A lone arginine sits among the acidic and hydrophobic side chains of a patch on the target, a ferredoxin from Bradymonadaceae. The binder is a nanobody, with residues numbered sequentially along each chain, not by an antibody scheme. Every complex here is a model, and every binding outcome a prediction drawn from it.

Target: MTSIDDSCSTIAENHCANCYSCAATVDGVTGAELCDVPSADGASENGCVDFLTEQCEREARTMQDPFGDLDQCEAALDDETCDGLVEREALDRPSAPERCERFL

Starting nanobody: EVQLVESGGGLVQAGGSLRLSCVASGILVGDVSLAWYRQPPGNERDWVATIRGDRLFYADSVKGRFTVSRDNAKNTLYLQMNSLEPEDTATYYCWDVNNKIWGQGTLVTVSS

Initially, the binder's Tyr37, Trp47, Thr50, Phe57 and Val97 cover a target helix bearing Val86, Glu87, Ala90 and Leu91. Binder Arg52 and Arg55 pair with nearby acids, while binder Lys100 lies near that lone target arginine, Arg93. Each step mutates the reference, the best design so far.

## Step 1

S33G with R52K leaves predicted binding about the same. In CDR2, Lys52 keeps arginine's links to target Asp92 and the Ala90 backbone but loses those to Glu89. Position 33, in CDR1, has no consistent contact either way. The starting design remains the reference.

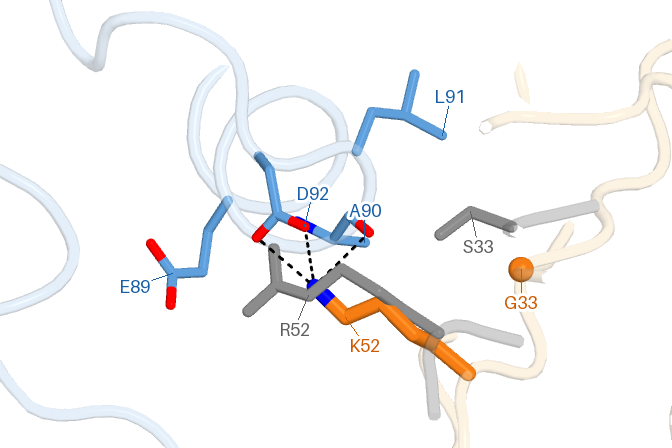
R52K and S33G by target Glu89 to Asp92, with old side chains gray, new ones orange and target residues blue. Each close-up shows one of several predicted models, with close polar atoms joined by dashes; the description keeps to bonds found in a majority of the models.

## Step 2

R55G with V97I is far less likely to bind, by the model, and has no reliable pose. Glycine removes the CDR2 arginine's salt bridges to target Glu33 and Glu89, while isoleucine enlarges the CDR3 side chain against target Leu91. Either could be responsible.

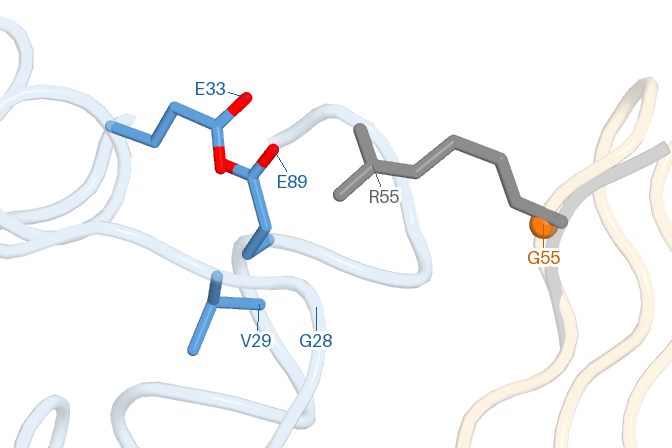
R55G laid onto the earlier pose, near target Gly28, Glu33 and Glu89.

## Step 3

F57W and A59R, both in CDR2, are predicted to stabilize the complex. Tryptophan retains phenylalanine's packing against target Val86 and Ala90, and its larger ring also reaches Glu89. Where alanine only grazed target Asp83, Arg59 rests against it and forms a salt bridge. These gains appear to outweigh the loss of Arg52's packing on target Ala90 and Arg55's bridge to target Glu89. Both mutations enter the reference.

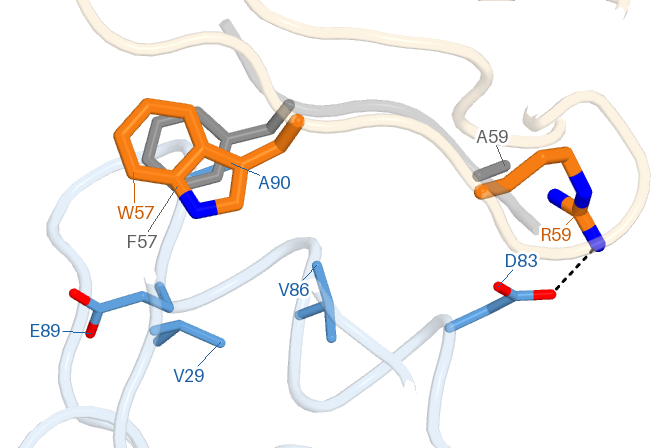
F57W and A59R with target Asp83, Val86, Glu89 and Ala90.

## Step 4

R52H with W57V makes a far poorer predicted binder, which cannot be placed confidently. Histidine may fall short of the target's Glu89 and Ala90 backbone, where arginine hydrogen-bonds, and valine offers much less packing surface than tryptophan.

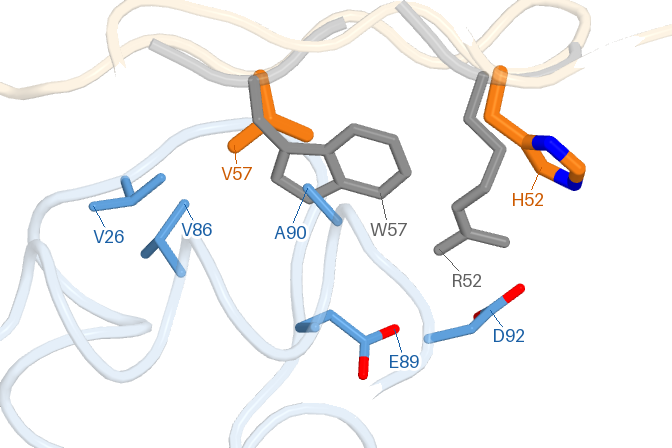
R52H and W57V with target Val86, Glu89, Ala90 and Asp92.

## Step 5

With L28I and V97E, the nanobody is predicted to bind far better. Glu97 keeps valine's contact with target Leu91 and adds packing and a salt bridge with Arg93. Glutamate plausibly suits this spot by offering carbons to the leucine and a negative tip to the arginine. Position 28, in CDR1, makes no lasting contact before or after, so V97E is the likelier cause, though it is not tested alone.

Elsewhere, binder Thr50 gains target Leu91, while binder Arg52 loses its packing on target Asp92 and binder Lys63 its hydrogen bond to the target's Thr25 backbone. This variant becomes the reference.

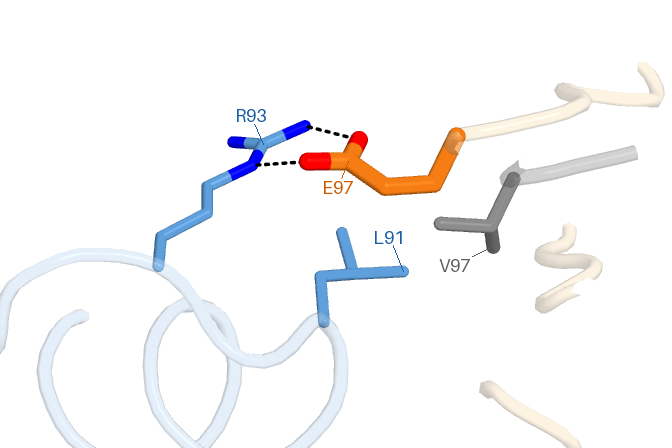
V97E with target Leu91 and Arg93.

## Step 6

R52E and R59K are predicted to destabilize the complex greatly, leaving no dependable pose. Glutamate cannot donate Arg52's hydrogen bonds and brings negative charge toward target Glu89 and Asp92. That seems more disruptive than lysine, which preserves the charge facing target Asp83.

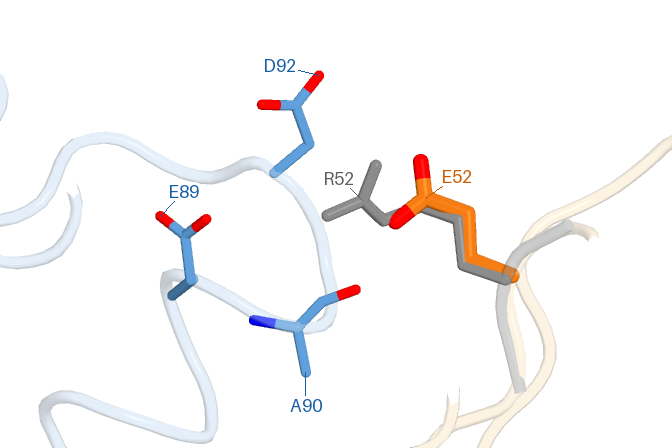
R52E laid onto the earlier pose, near target Glu89, Ala90 and Asp92.

## Step 7

S33E with R55K makes little difference to predicted binding. Position 55 shifts its hydrogen bond from the backbone of target Gly28 to that of Asp27. Binder residue 33, formerly brushing target Leu91, now puts a like charge near Asp92, at no evident net cost. The reference stands.

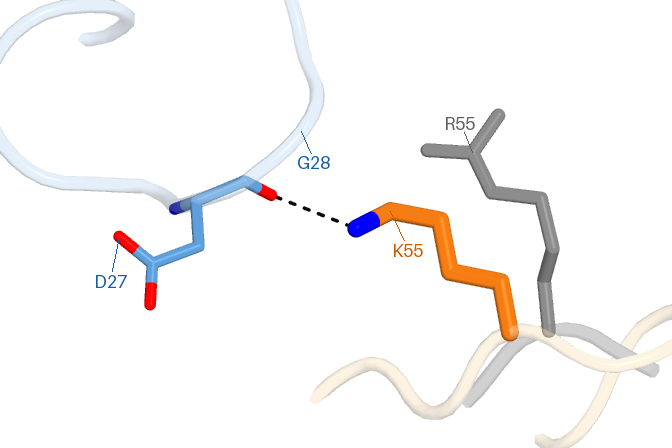
R55K with target Asp27 and Gly28.

## Step 8

R55K with E97D is predicted to bind worse. Lys55 finds no stable partner. Asp97 keeps the salt bridge to target Arg93 but no longer packs against it, and binder Lys100 now sits near that positive charge. Since R55K is tolerated in step 7, the shorter acid is the likelier problem.

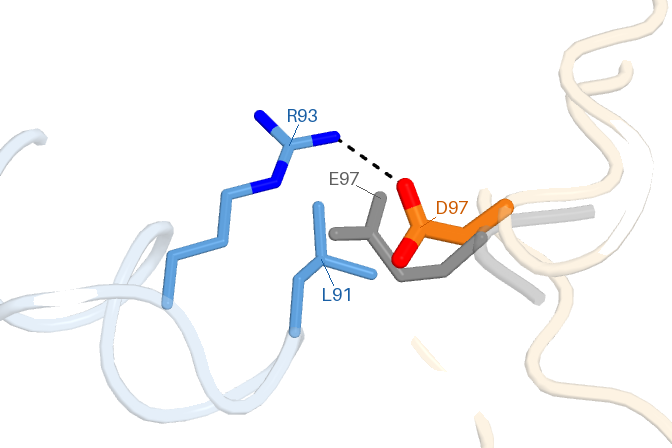
E97D with target Leu91 and Arg93.

## Step 9

R55H and E97Y give a much poorer predicted binder. Tyr97 still lies against target Leu91 and Arg93 but cannot form the salt bridge, and His55 loses the hydrogen bond to target Gly28. Packing apparently cannot make up for both losses.

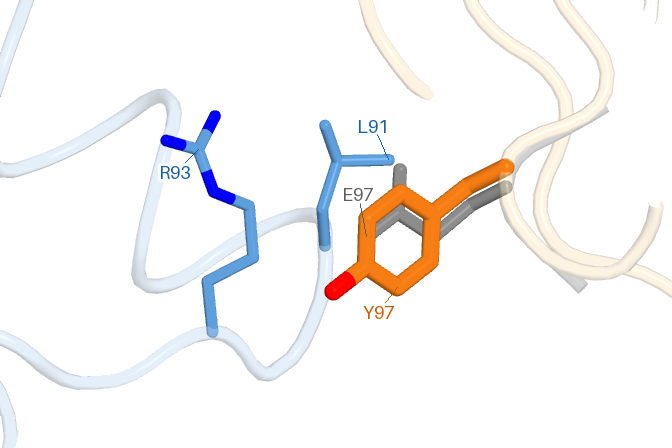
E97Y with target Leu91 and Arg93.

## Step 10

S33G with A35G, both in CDR1, is less likely to bind, by the model. Two glancing contacts with target Leu91 disappear. Such small losses hardly explain the result, though glycine's flexibility may contribute.

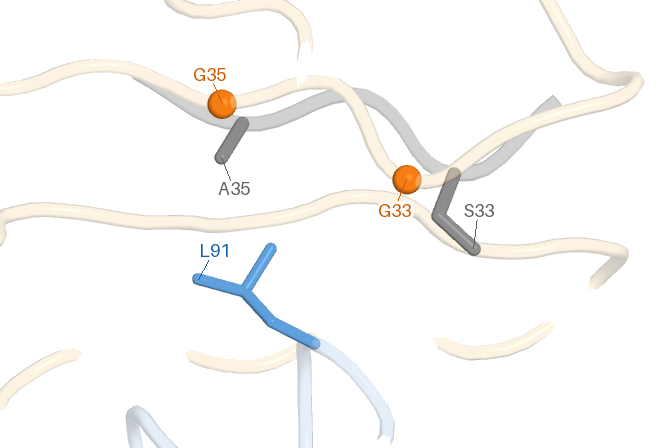
S33G and A35G with target Leu91.

## Step 11

A35F with R59H is predicted to bind far worse, with no trustworthy placement. Phenylalanine may crowd target Leu91, which alanine only skims, and mostly neutral histidine is unlikely to preserve arginine's salt bridge to target Asp83.

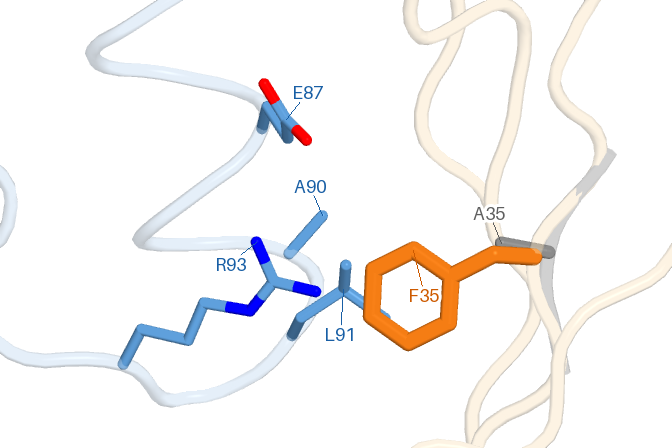
A35F laid onto the earlier pose, near target Glu87, Ala90, Leu91 and Arg93.

## Step 12

T50F and R55F sharply destabilize the predicted complex, and its arrangement becomes uncertain. Thr50, in CDR2, fits against target Ala90 and Leu91, where a ring may lack room. Phe55 also cannot supply arginine's hydrogen bond to target Gly28.

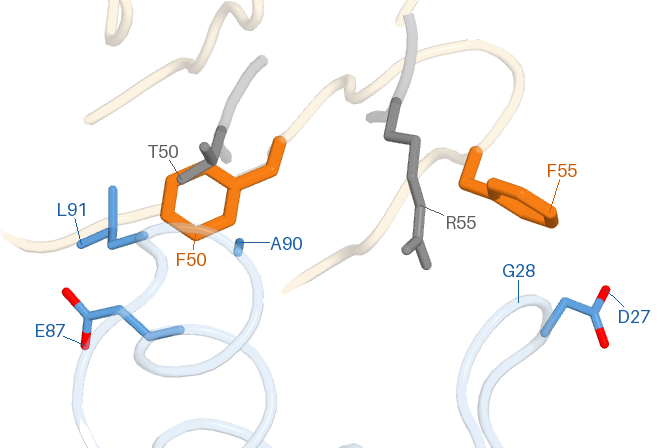
T50F and R55F with target Gly28, Glu87, Ala90 and Leu91.

## Step 13

A35L with W57I makes binding far less likely, by the model, and no convincing pose emerges. Leucine adds bulk beside target Leu91, while isoleucine removes the broad ring covering target Val86 and Ala90. Either might spoil the fit.

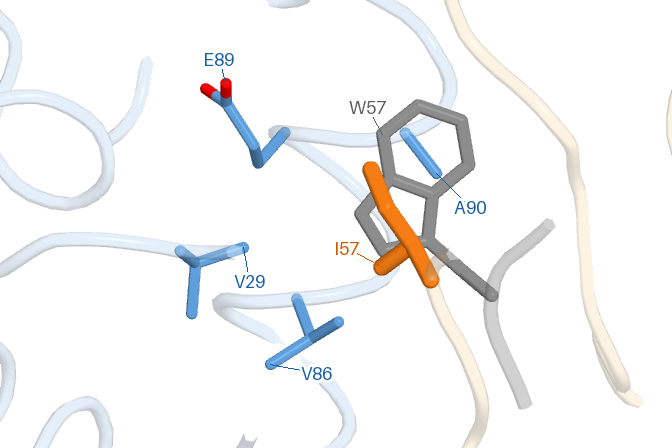
W57I with target Val86, Glu89 and Ala90.

## Step 14

T50I with R52K is a far poorer predicted binder. Ile50 extends threonine's packing to target Glu87, which now also lies near the like charge of binder Asp46. Lys52 trades hydrogen bonds to the target's Glu89 and Ala90 backbone for a salt bridge with Asp92. Lysine is tolerated in step 1, where it keeps one such bond, so its cost may depend on its neighbors.

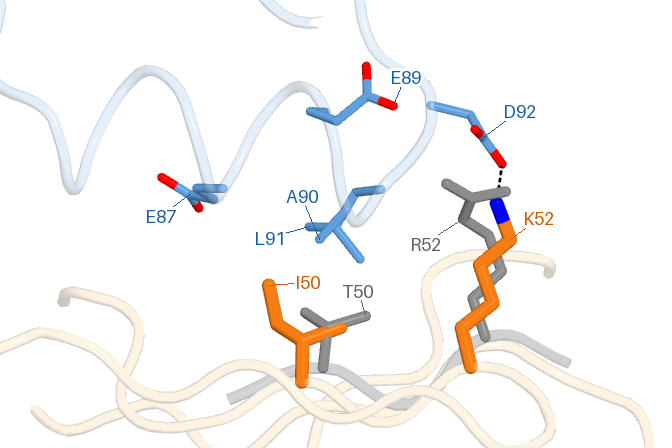
T50I and R52K with target Glu87, Glu89, Ala90 and Asp92.

## Step 15

Under R59H and E97D, predicted binding is far worse and the pose is unresolved. Both side chains that form salt bridges, to target Asp83 and Arg93, become shorter, which may loosen both ends of the interface at once.

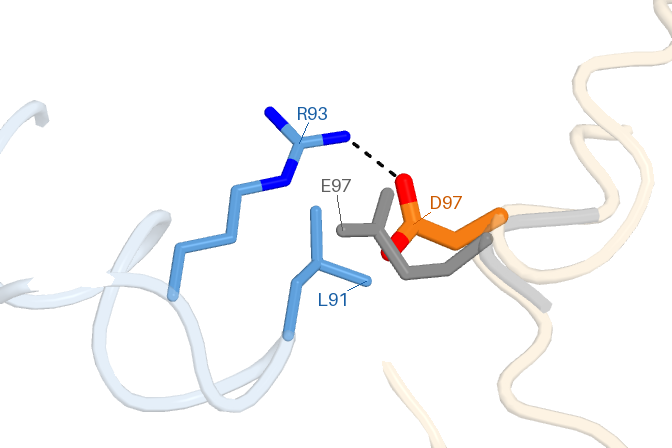
E97D with target Leu91 and Arg93.

## Step 16

T50H with R55K is predicted to destabilize the complex severely, giving no credible pose. With R55K tolerated earlier, suspicion falls on fitting histidine's ring against target Ala90 and Leu91.

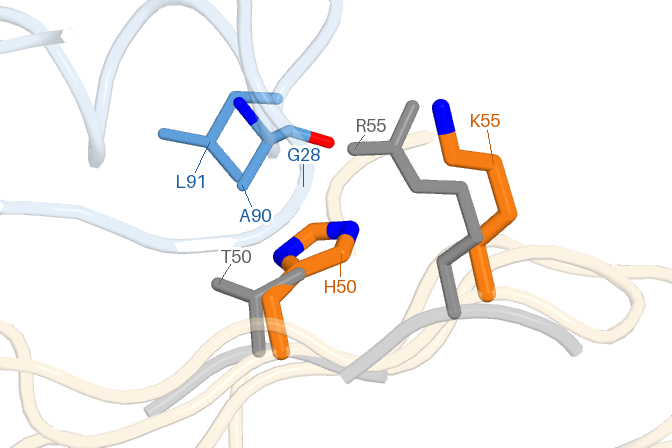
T50H and R55K with target Gly28, Ala90 and Leu91.

## Step 17

W57Y with E97I is much less likely to bind, by the model. Tyr57 keeps target Val86 and Ala90 and adds Val26 and Glu89, while Ile97 holds target Leu91 but loses Arg93. Binder Arg52 and Arg55 regain salt bridges without rescuing the design, which suggests that the Arg93 pairing matters more.

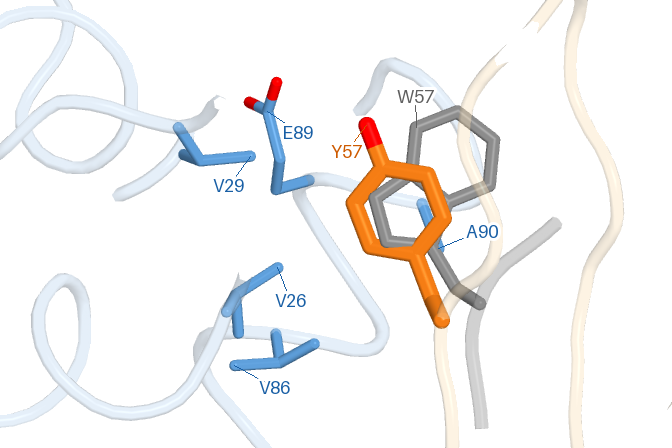
W57Y with target Val26, Val86, Glu89 and Ala90.

## Step 18

T50I with R59N is predicted to bind worse. Ile50 again adds contact with target Glu87. At target Asp83, Asn59 offers a hydrogen bond in place of a salt bridge, and binder Asp60 loses its backbone hydrogen bond. New contacts there from binder Trp47 apparently do not compensate.

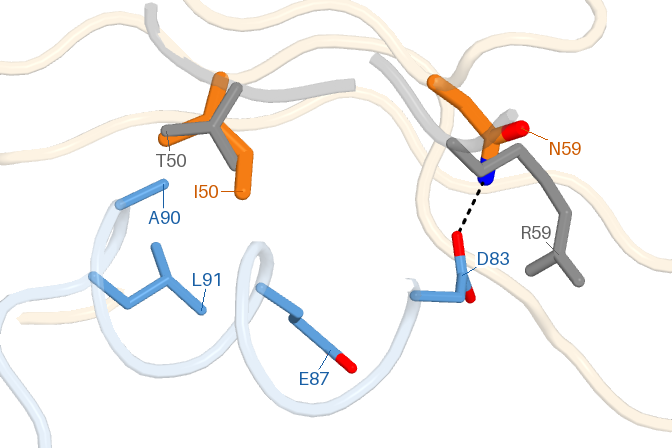
T50I and R59N with target Asp83, Glu87, Ala90 and Leu91.

## What the predictions favor

The best design comes from step 5 and carries L28I, F57W, A59R and V97E. It is predicted to bind far better than the start, with moderate confidence in the modeled interface.

Final nanobody: EVQLVESGGGLVQAGGSLRLSCVASGIIVGDVSLAWYRQPPGNERDWVATIRGDRLWYRDSVKGRFTVSRDNAKNTLYLQMNSLEPEDTATYYCWDENNKIWGQGTLVTVSS

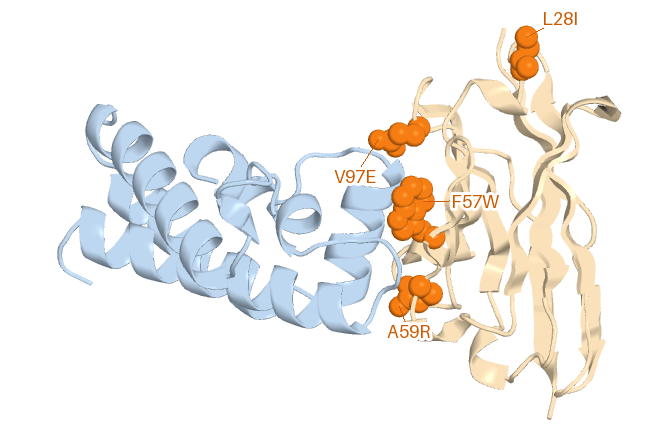
The final complex, with the target pale blue, the binder pale orange and the mutated side chains as orange spheres.

The predictions favor close packing on the target helix, flanked by complementary charges: binder Arg59 at target Asp83, and binder Glu97 at target Arg93. Between them, the binder's broad Trp57 covers target Val86 and Ala90, and its compact Thr50 meets target Ala90 and Leu91. Framework Tyr37 and Trp47, never varied, hold target Glu87. Binder positions 52 and 55 suit long, positive hydrogen-bond donors that reach the target backbone, with lysine only sometimes matching arginine.

Because mutations come in pairs, the cautions are inferences: avoid rings or added bulk at binder positions 35 and 50, paired glycines at 33 and 35, an acid at 52, a smaller aliphatic residue at 57, and shorter or uncharged side chains at 59 and 97.